Client: The target is a RidA family protein from Yersinia: MTELVLINSTSGQPPAGHYSHAVCAGGMVYLSGQLPVTAQGVALSQQPFDFQVRQVFANIEGILADCHCNLTSLVQVRVYLCDIALWPQFNVLYAEWLGPHKPARCVVPVPTLHHDLALEIEAVAMLPA

The starting nanobody, numbered sequentially along its chain, is: QVQLVESGGSLVQPGGSLRLSCAASGRTSFINVMGWFRQAPGKEREFVAAISLIVGIANYADSAKGRFTLSRDNTKNTVYLQMNSLKPDDTAVYYCAASRLAAGYDREERYQYWGQGTQVTVSS

Structure prediction before any mutation:
């Protein structure tokens, strides 16, 4: 029987609720949704959208690194935007971030995110062989 | 794909001041933190200071607090370390470093890009 491995980063804030930063199971890594919140717990709701996107990307990369993964480990990316009009700007930043790597993706508009933040991203990655 | 170039290292008397700079070039779009580490002869490299390029908040090692100030120039991909009240214990090679990550700013393994270092010597 394979156990679940709960992973919480020790370099920033602990999870703010009943969840882990990531869960490893069956050779896969399941990342909890990442909001544009700094390692010190500061929500970037007063910052431009591009700053919020970059913070979320950095948070994801930090968790991937804690799981001994990198961007090429990503299998699926789910993006929640508070306003679908942000899609074109998001897509430019996203493509630059991932370069040639193209994991499965969806982008879904949502009404409101915590702290009136502009986006949240959840992801699934594969552990290296 | 990212190059970091330090400058400003010099010989200075105790109590003096120096300003180090570090310029980043290349593919800098997703560099989120820049910082300084230092290594004295025979010692391990240690954290000095780091600044978030997203929000501009700086964090300092205890040995640097109150004496050192880290700032950035938004237009030049450059960070500056102002070092005041220098002591002989501050003698070291100072390395600029940059990270794509959001946390663990005081851990050298969290930094992907490093400069070649600039020598700071504090002696009478």
């Amino acid at each position: 029987m394979t156990e679940l491995v709960l992973i919480n980063s020790t370099s920033g804030q602990p999870p703010a609720g009943h969840y882990s930063h990531a869960v490893c199971a069956g050779g896969m890594v399941y990342l909890s949704g990442q909001l544009p919140v700094t390692a010190q717990g500061v929500a970037l709701s007063q910052q431009p959208f591009d700053f919020q996107v970059r913070q979320v990307f950095a948070n994801i990369e930090g968790i991937l690194a804690d799981c001994h993964c990198n961007l090429t480990s990503l299998v699926q990316v789910r993006v929640y935007l508070c306003d679908i009009a942000l899609w074109p700007q998001f897509n430019v930043l996203y493509a630059e971030w991932l370069g040639p790597h193209k994991p499965a993706r969806c982008v879904v508009p949502v009404p409101t995110l915590h702290h009136d933040l502009a986006l949240e991203i959840e992801a699934v990655a594969m552990l290296p062989a | 794909q990212v190059q970091l170039v330090e400058s400003g290292g010099s010989l200075v008397q105790p109590g003096g001041s120096l300003r180090l700079s570090c310029a980043a070039s290349g593919r800098t779009s997703f560099i989120n933190v820049m910082g300084w580490f230092r290594q004295a002869p025979g010692k391990e490299r240690e954290f000095v200071a780091a600044i978030s390029l997203i929000v501009g908040i700086a964090n300092y090692a205890d040995s640097a607090k109150g004496r050192f100030t880290l700032s950035r120039d938004n237009t030049k991909n450059t960070v500056y370390l102002q070092m005041n009240s220098l002591k002989p214990d501050d003698t070291a090679v100072y390395y600029c470093a940059a990270s794509r990550l959001a946390a663990g700013y005081d851990r050298e393994e969290r930094y992907q890009y490093w400069g070649q270092g600039t020598q700071v010597t504090v002696s009478s």

Consultant: All structures and outcomes here are computed predictions, not measurements.

Client: What does F30Y, in the binder's CDR1, do?

Consultant: It gives a predicted loss. Phe30 rests against the target's helical residues Arg54, Phe57, Glu96 and Trp97, whereas the tyrosine variant has no reliable pose. The added hydroxyl probably suits this partly aromatic pocket poorly.

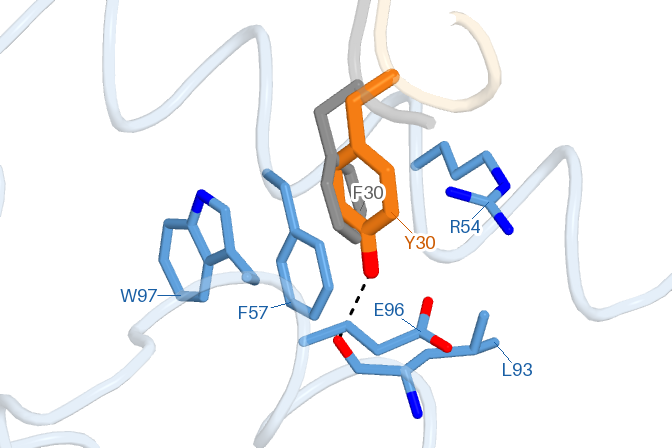
F30Y beside target Arg54, Phe57, Glu96 and Trp97, with the old side chain gray, the new one orange and target residues blue. In every panel, a dashed line is a polar contact in that particular model; the text follows the consensus of the predictions, so the two can differ.

Client: How about S29P/R110H, in CDR1 and CDR3?

Consultant: The pair is a predicted loss. Ser29 hydrogen-bonds to target Arg54 and Glu96, and Arg110 forms a salt bridge with target Asp66. Proline restricts the backbone, and histidine is short and mostly neutral, so either could be responsible. The variant's own placement is uncertain.

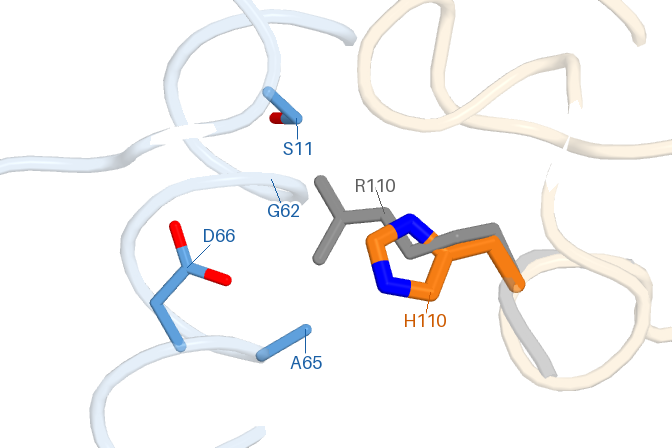
R110H near target Gly62 and Asp66, with the variant laid onto the earlier pose.

Client: And L101N, in CDR3?

Consultant: Another predicted loss. Leu101 lies against target Glu61, and no dependable pose emerges with asparagine. A nonpolar side chain may cover this helix surface better than a polar amide.

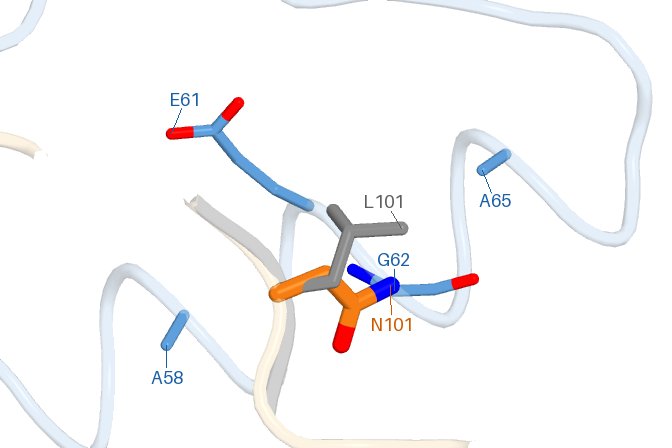
L101N near target Glu61, Gly62 and Ala65, overlaid on the earlier pose.

Client: What happens with S29Y?

Consultant: The result is a predicted loss, so the starting design remains the running best. Tyrosine may be unable to reproduce serine's hydrogen bonds to target Arg54 and Glu96, though the variant's pose is too uncertain to tell.

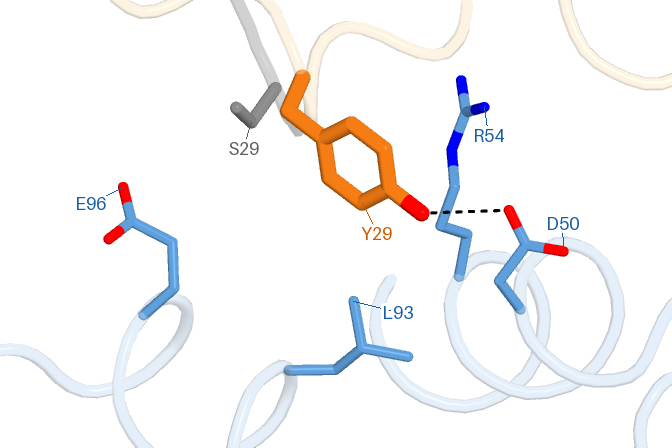
S29Y beside target Arg54, Leu93 and Glu96.

Client: What about S52D, in CDR2?

Consultant: This is a predicted gain and becomes the running best. The mutation adds a negative charge, but neither serine nor aspartate touches the target consistently here, so the contacts don't explain it.

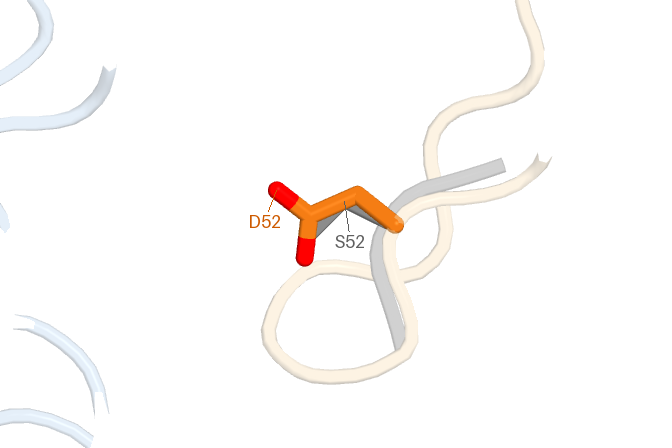
S52D, with no target residue close enough to be drawn.

Client: With Asp52 in place, how does F30Y/Y105I fare?

Consultant: It suffers a large predicted loss. Phe30 sits in the pocket by target Phe57 and Trp97, while Tyr105 in CDR3 only grazes target Gln40. The variant cannot be placed reliably, and this pair alone cannot show which mutation matters.

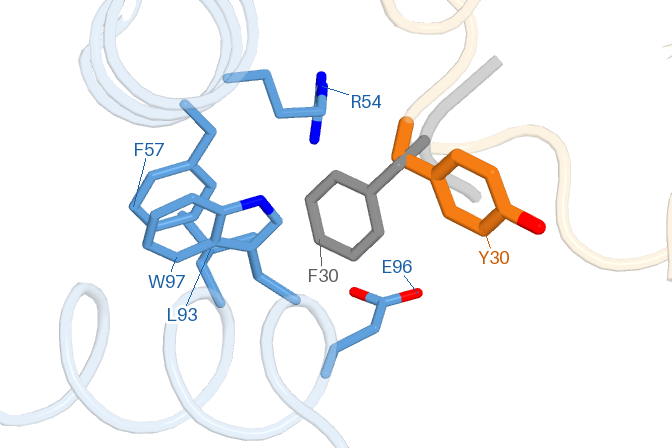
F30Y beside target Arg54, Phe57, Leu93, Glu96 and Trp97.

Client: And F30Y alone on that same running best?

Consultant: That too is a large predicted loss, so the hydroxyl is enough without any change at binder position 105. Phenylalanine's packing again gives way to an uncertain pose, perhaps because burying a polar group there is costly.

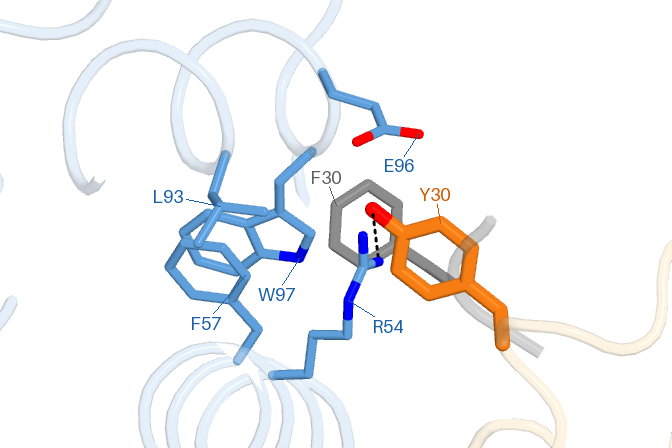
F30Y among target Arg54, Phe57, Glu96 and Trp97.

Client: What comes of L101D/Y105W?

Consultant: A large predicted loss follows. Leu101 covers target Glu61 and Gly62, and Tyr105 brushes target Gln40, but their replacements have no trustworthy pose. Aspartate could sacrifice nonpolar contact and repel that glutamate, although the bulkier tryptophan may contribute.

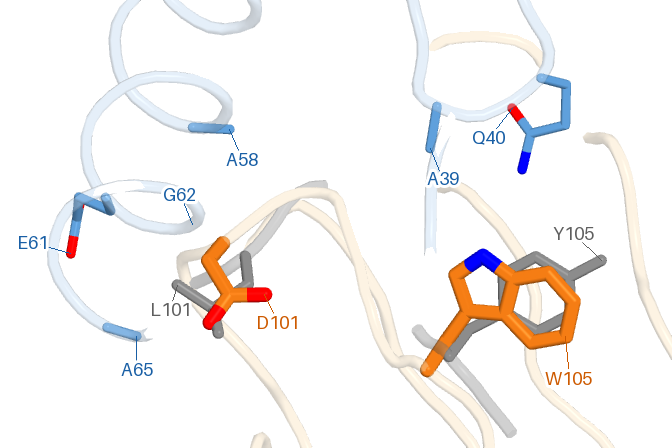
L101D/Y105W with target Gln40, Glu61 and Gly62.

Client: What does A103G do in CDR3?

Consultant: It brings a large predicted gain and joins Asp52 in the running best. Ala103 presses on target Ser11, whereas glycine only skims target Ser11 and Ala39. Elsewhere, binder Asn32 gains a hydrogen bond to target Gln55 and contact with Ala58, and binder Ile54 reaches target Leu44. Removing the methyl, or freeing the backbone, may let the neighbouring loops settle closer.

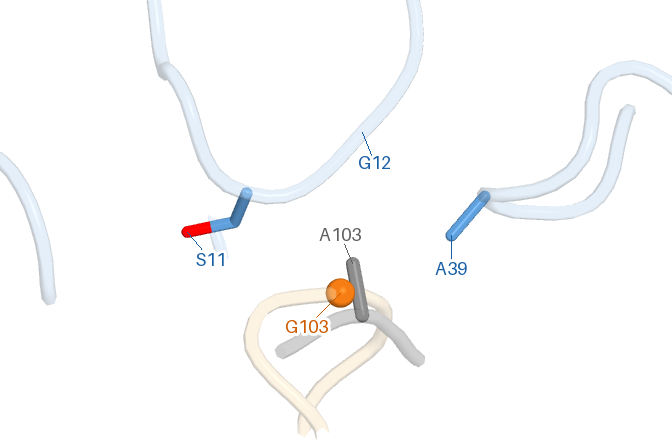
A103G beside target Ser11, Gly12 and Ala39.

Client: How does R110K compare?

Consultant: It comes out as a large predicted loss. Lysine keeps the salt bridge to target Asp66 but lacks arginine's hydrogen bond to the backbone of target Gly62. Binder Arg107 also switches from target Ser11 to Thr10, and binder Ile57 leaves target Gln40. Charge alone seems insufficient, since arginine's branched tip can hold two partners here.

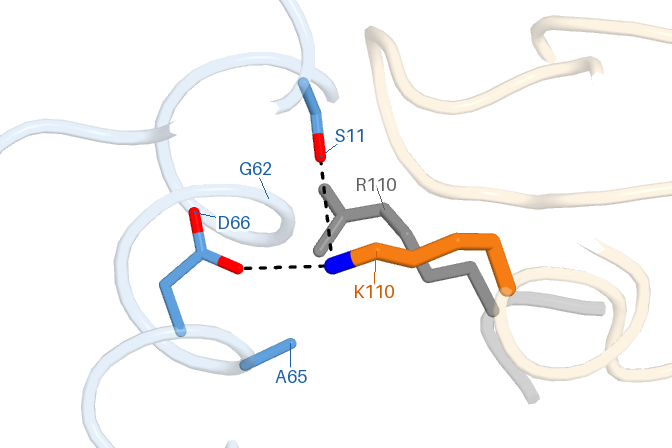
R110K beside target Ser11, Gly62 and Asp66.

Client: And R100A, also in CDR3?

Consultant: The predicted loss is large. Arg100 lies along target Glu61 and forms a salt bridge with it. Alanine has neither the reach nor the charge, which plausibly explains why the variant finds no convincing pose.

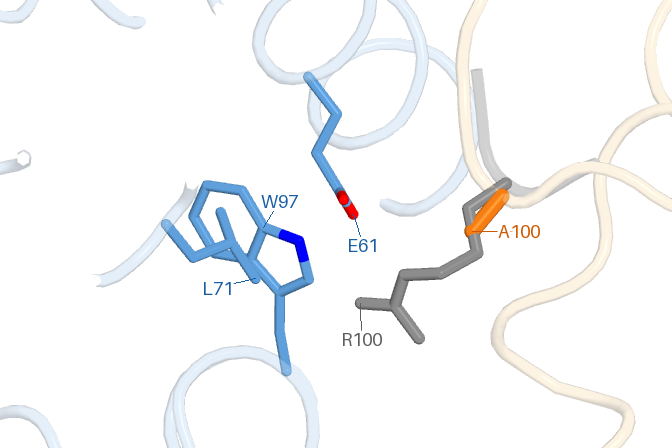
R100A near target Glu61, Leu71 and Trp97, overlaid on the earlier pose.

Client: What about S29R/V55A, in CDR1 and CDR2?

Consultant: Together they yield a predicted gain, and both enter the running best. Arg29 replaces serine's hydrogen bond to target Glu96 with a salt bridge and packing, and also leans on target Arg54 despite their like charges. Val55 rests on target Thr38, while alanine only grazes Thr38 and Leu44. Binder Ile54 and Ile57 pick up target Arg54 and Val42, respectively. The salt bridge is an appealing explanation, but neither mutation is isolated.

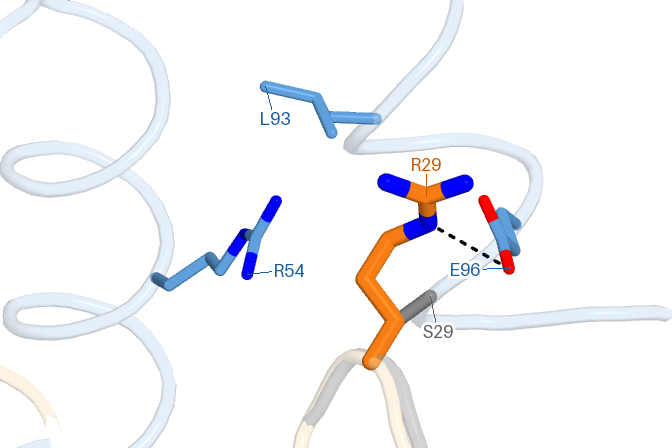
S29R beside target Arg54, Leu93 and Glu96.

Client: What is the effect of A102T, in CDR3?

Consultant: It produces a large predicted loss. Ala102 nestles against target Ala58 and Asn59, with a backbone-to-backbone hydrogen bond to the former. Threonine instead bonds to target Gln55, while binder Asn32 trades that partner for target Arg54. The branched side chain probably cannot sit as close to the helix.

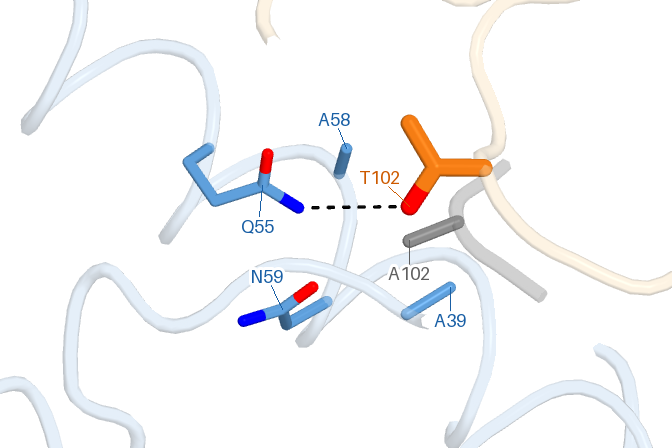
A102T beside target Gln55, Ala58 and Asn59.

Client: And D52S, restoring the original serine?

Consultant: That means a large predicted loss. In the current running best, Asp52 hydrogen-bonds to target Gln40, a contact absent when aspartate first appears. With serine the pose is unreliable, suggesting that the longer, charged side chain now helps hold CDR2 against this target loop.

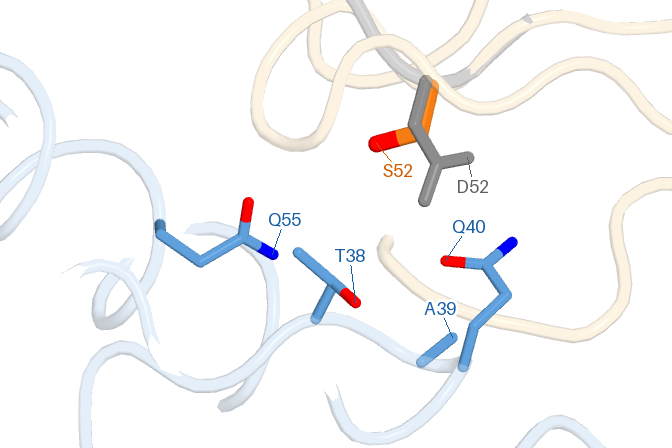
D52S near target Thr38, Gln40 and Gln55, overlaid on the earlier pose.

Client: How does G103A/R110K do?

Consultant: It shows a large predicted loss. Gly103 lightly touches target Ser11 and Ala39, and Arg110 holds target Gly62 and Asp66, but the variant has no clear placement. Alanine and lysine are each disfavored in earlier single comparisons, so both may contribute.

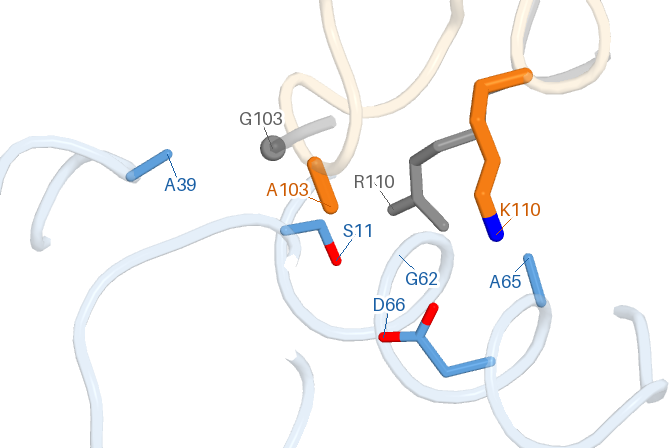
G103A/R110K near target Ser11, Ala39, Gly62 and Asp66, overlaid on the earlier pose.

Client: What about N32F/R107H, in CDR1 and CDR3?

Consultant: This variant takes a large predicted loss. Asn32 hydrogen-bonds to target Gln55 and touches Ala58, while Arg107 hydrogen-bonds to target Ser11 and pairs with Asp66. Neither replacement keeps a steady contact, and the binder shifts on the target. Lost polar bonds or phenylalanine's bulk could be the cause, but the two mutations cannot be separated.

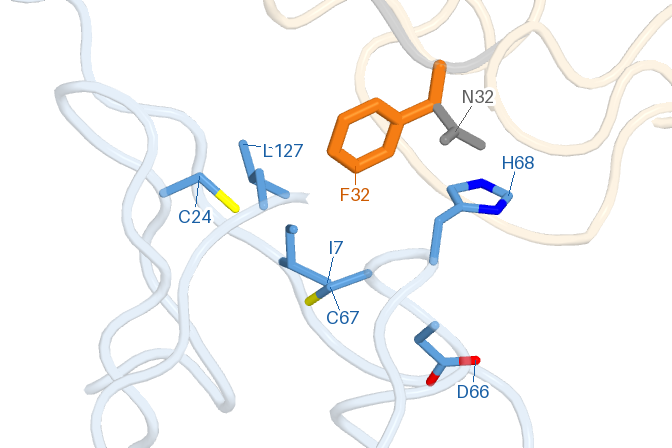
N32F with target Asp66, Cys67 and His68, the old binder laid onto the new pose.

Client: Which design is best overall?

Consultant: The one carrying S29R/S52D/V55A/A103G, a large predicted gain over the start, with a confidently modelled interface: QVQLVESGGSLVQPGGSLRLSCAASGRTRFINVMGWFRQAPGKEREFVAAIDLIAGIANYADSAKGRFTLSRDNTKNTVYLQMNSLKPDDTAVYYCAASRLAGGYDREERYQYWGQGTQVTVSS

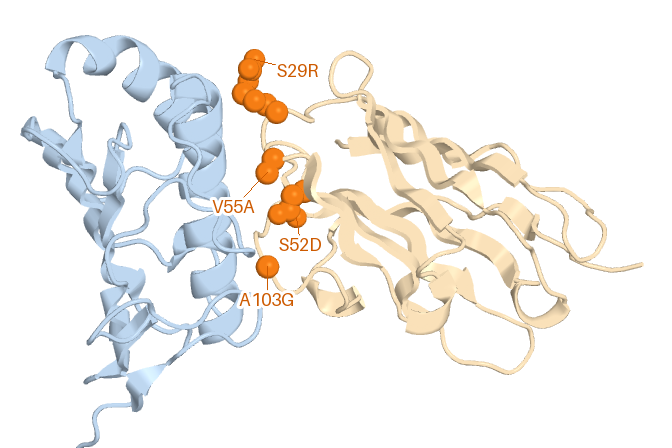
The whole final complex, with the target pale blue, the binder pale orange and side chains that differ from the start as orange spheres.

Client: So what does this target want from a binder?

Consultant: The predictions favor nonpolar packing on its helices, flanked by arginines that meet its acidic residues. Binder Phe30 fills the pocket by target Phe57 and Trp97, binder Ile54 lies against target Phe51, Arg54 and Gln55, and binder Leu101 covers target Glu61 and Gly62. The binder's Arg100 pairs with target Glu61, its Arg107 and Arg110 with target Asp66, and its Arg29 with target Glu96, though Arg29's benefit is seen only alongside Ala55.

They also favor small residues where CDR3 approaches closely, namely Ala102 and Gly103, and hydrogen-bonding side chains at binder Asn32 and Asp52, facing target Gln55 and Gln40. In the binder, they argue against tyrosine at 29 or 30, serine at 52, alanine at 100, a polar residue at 101, extra bulk at 102 or 103, and lysine as a stand-in for Arg110.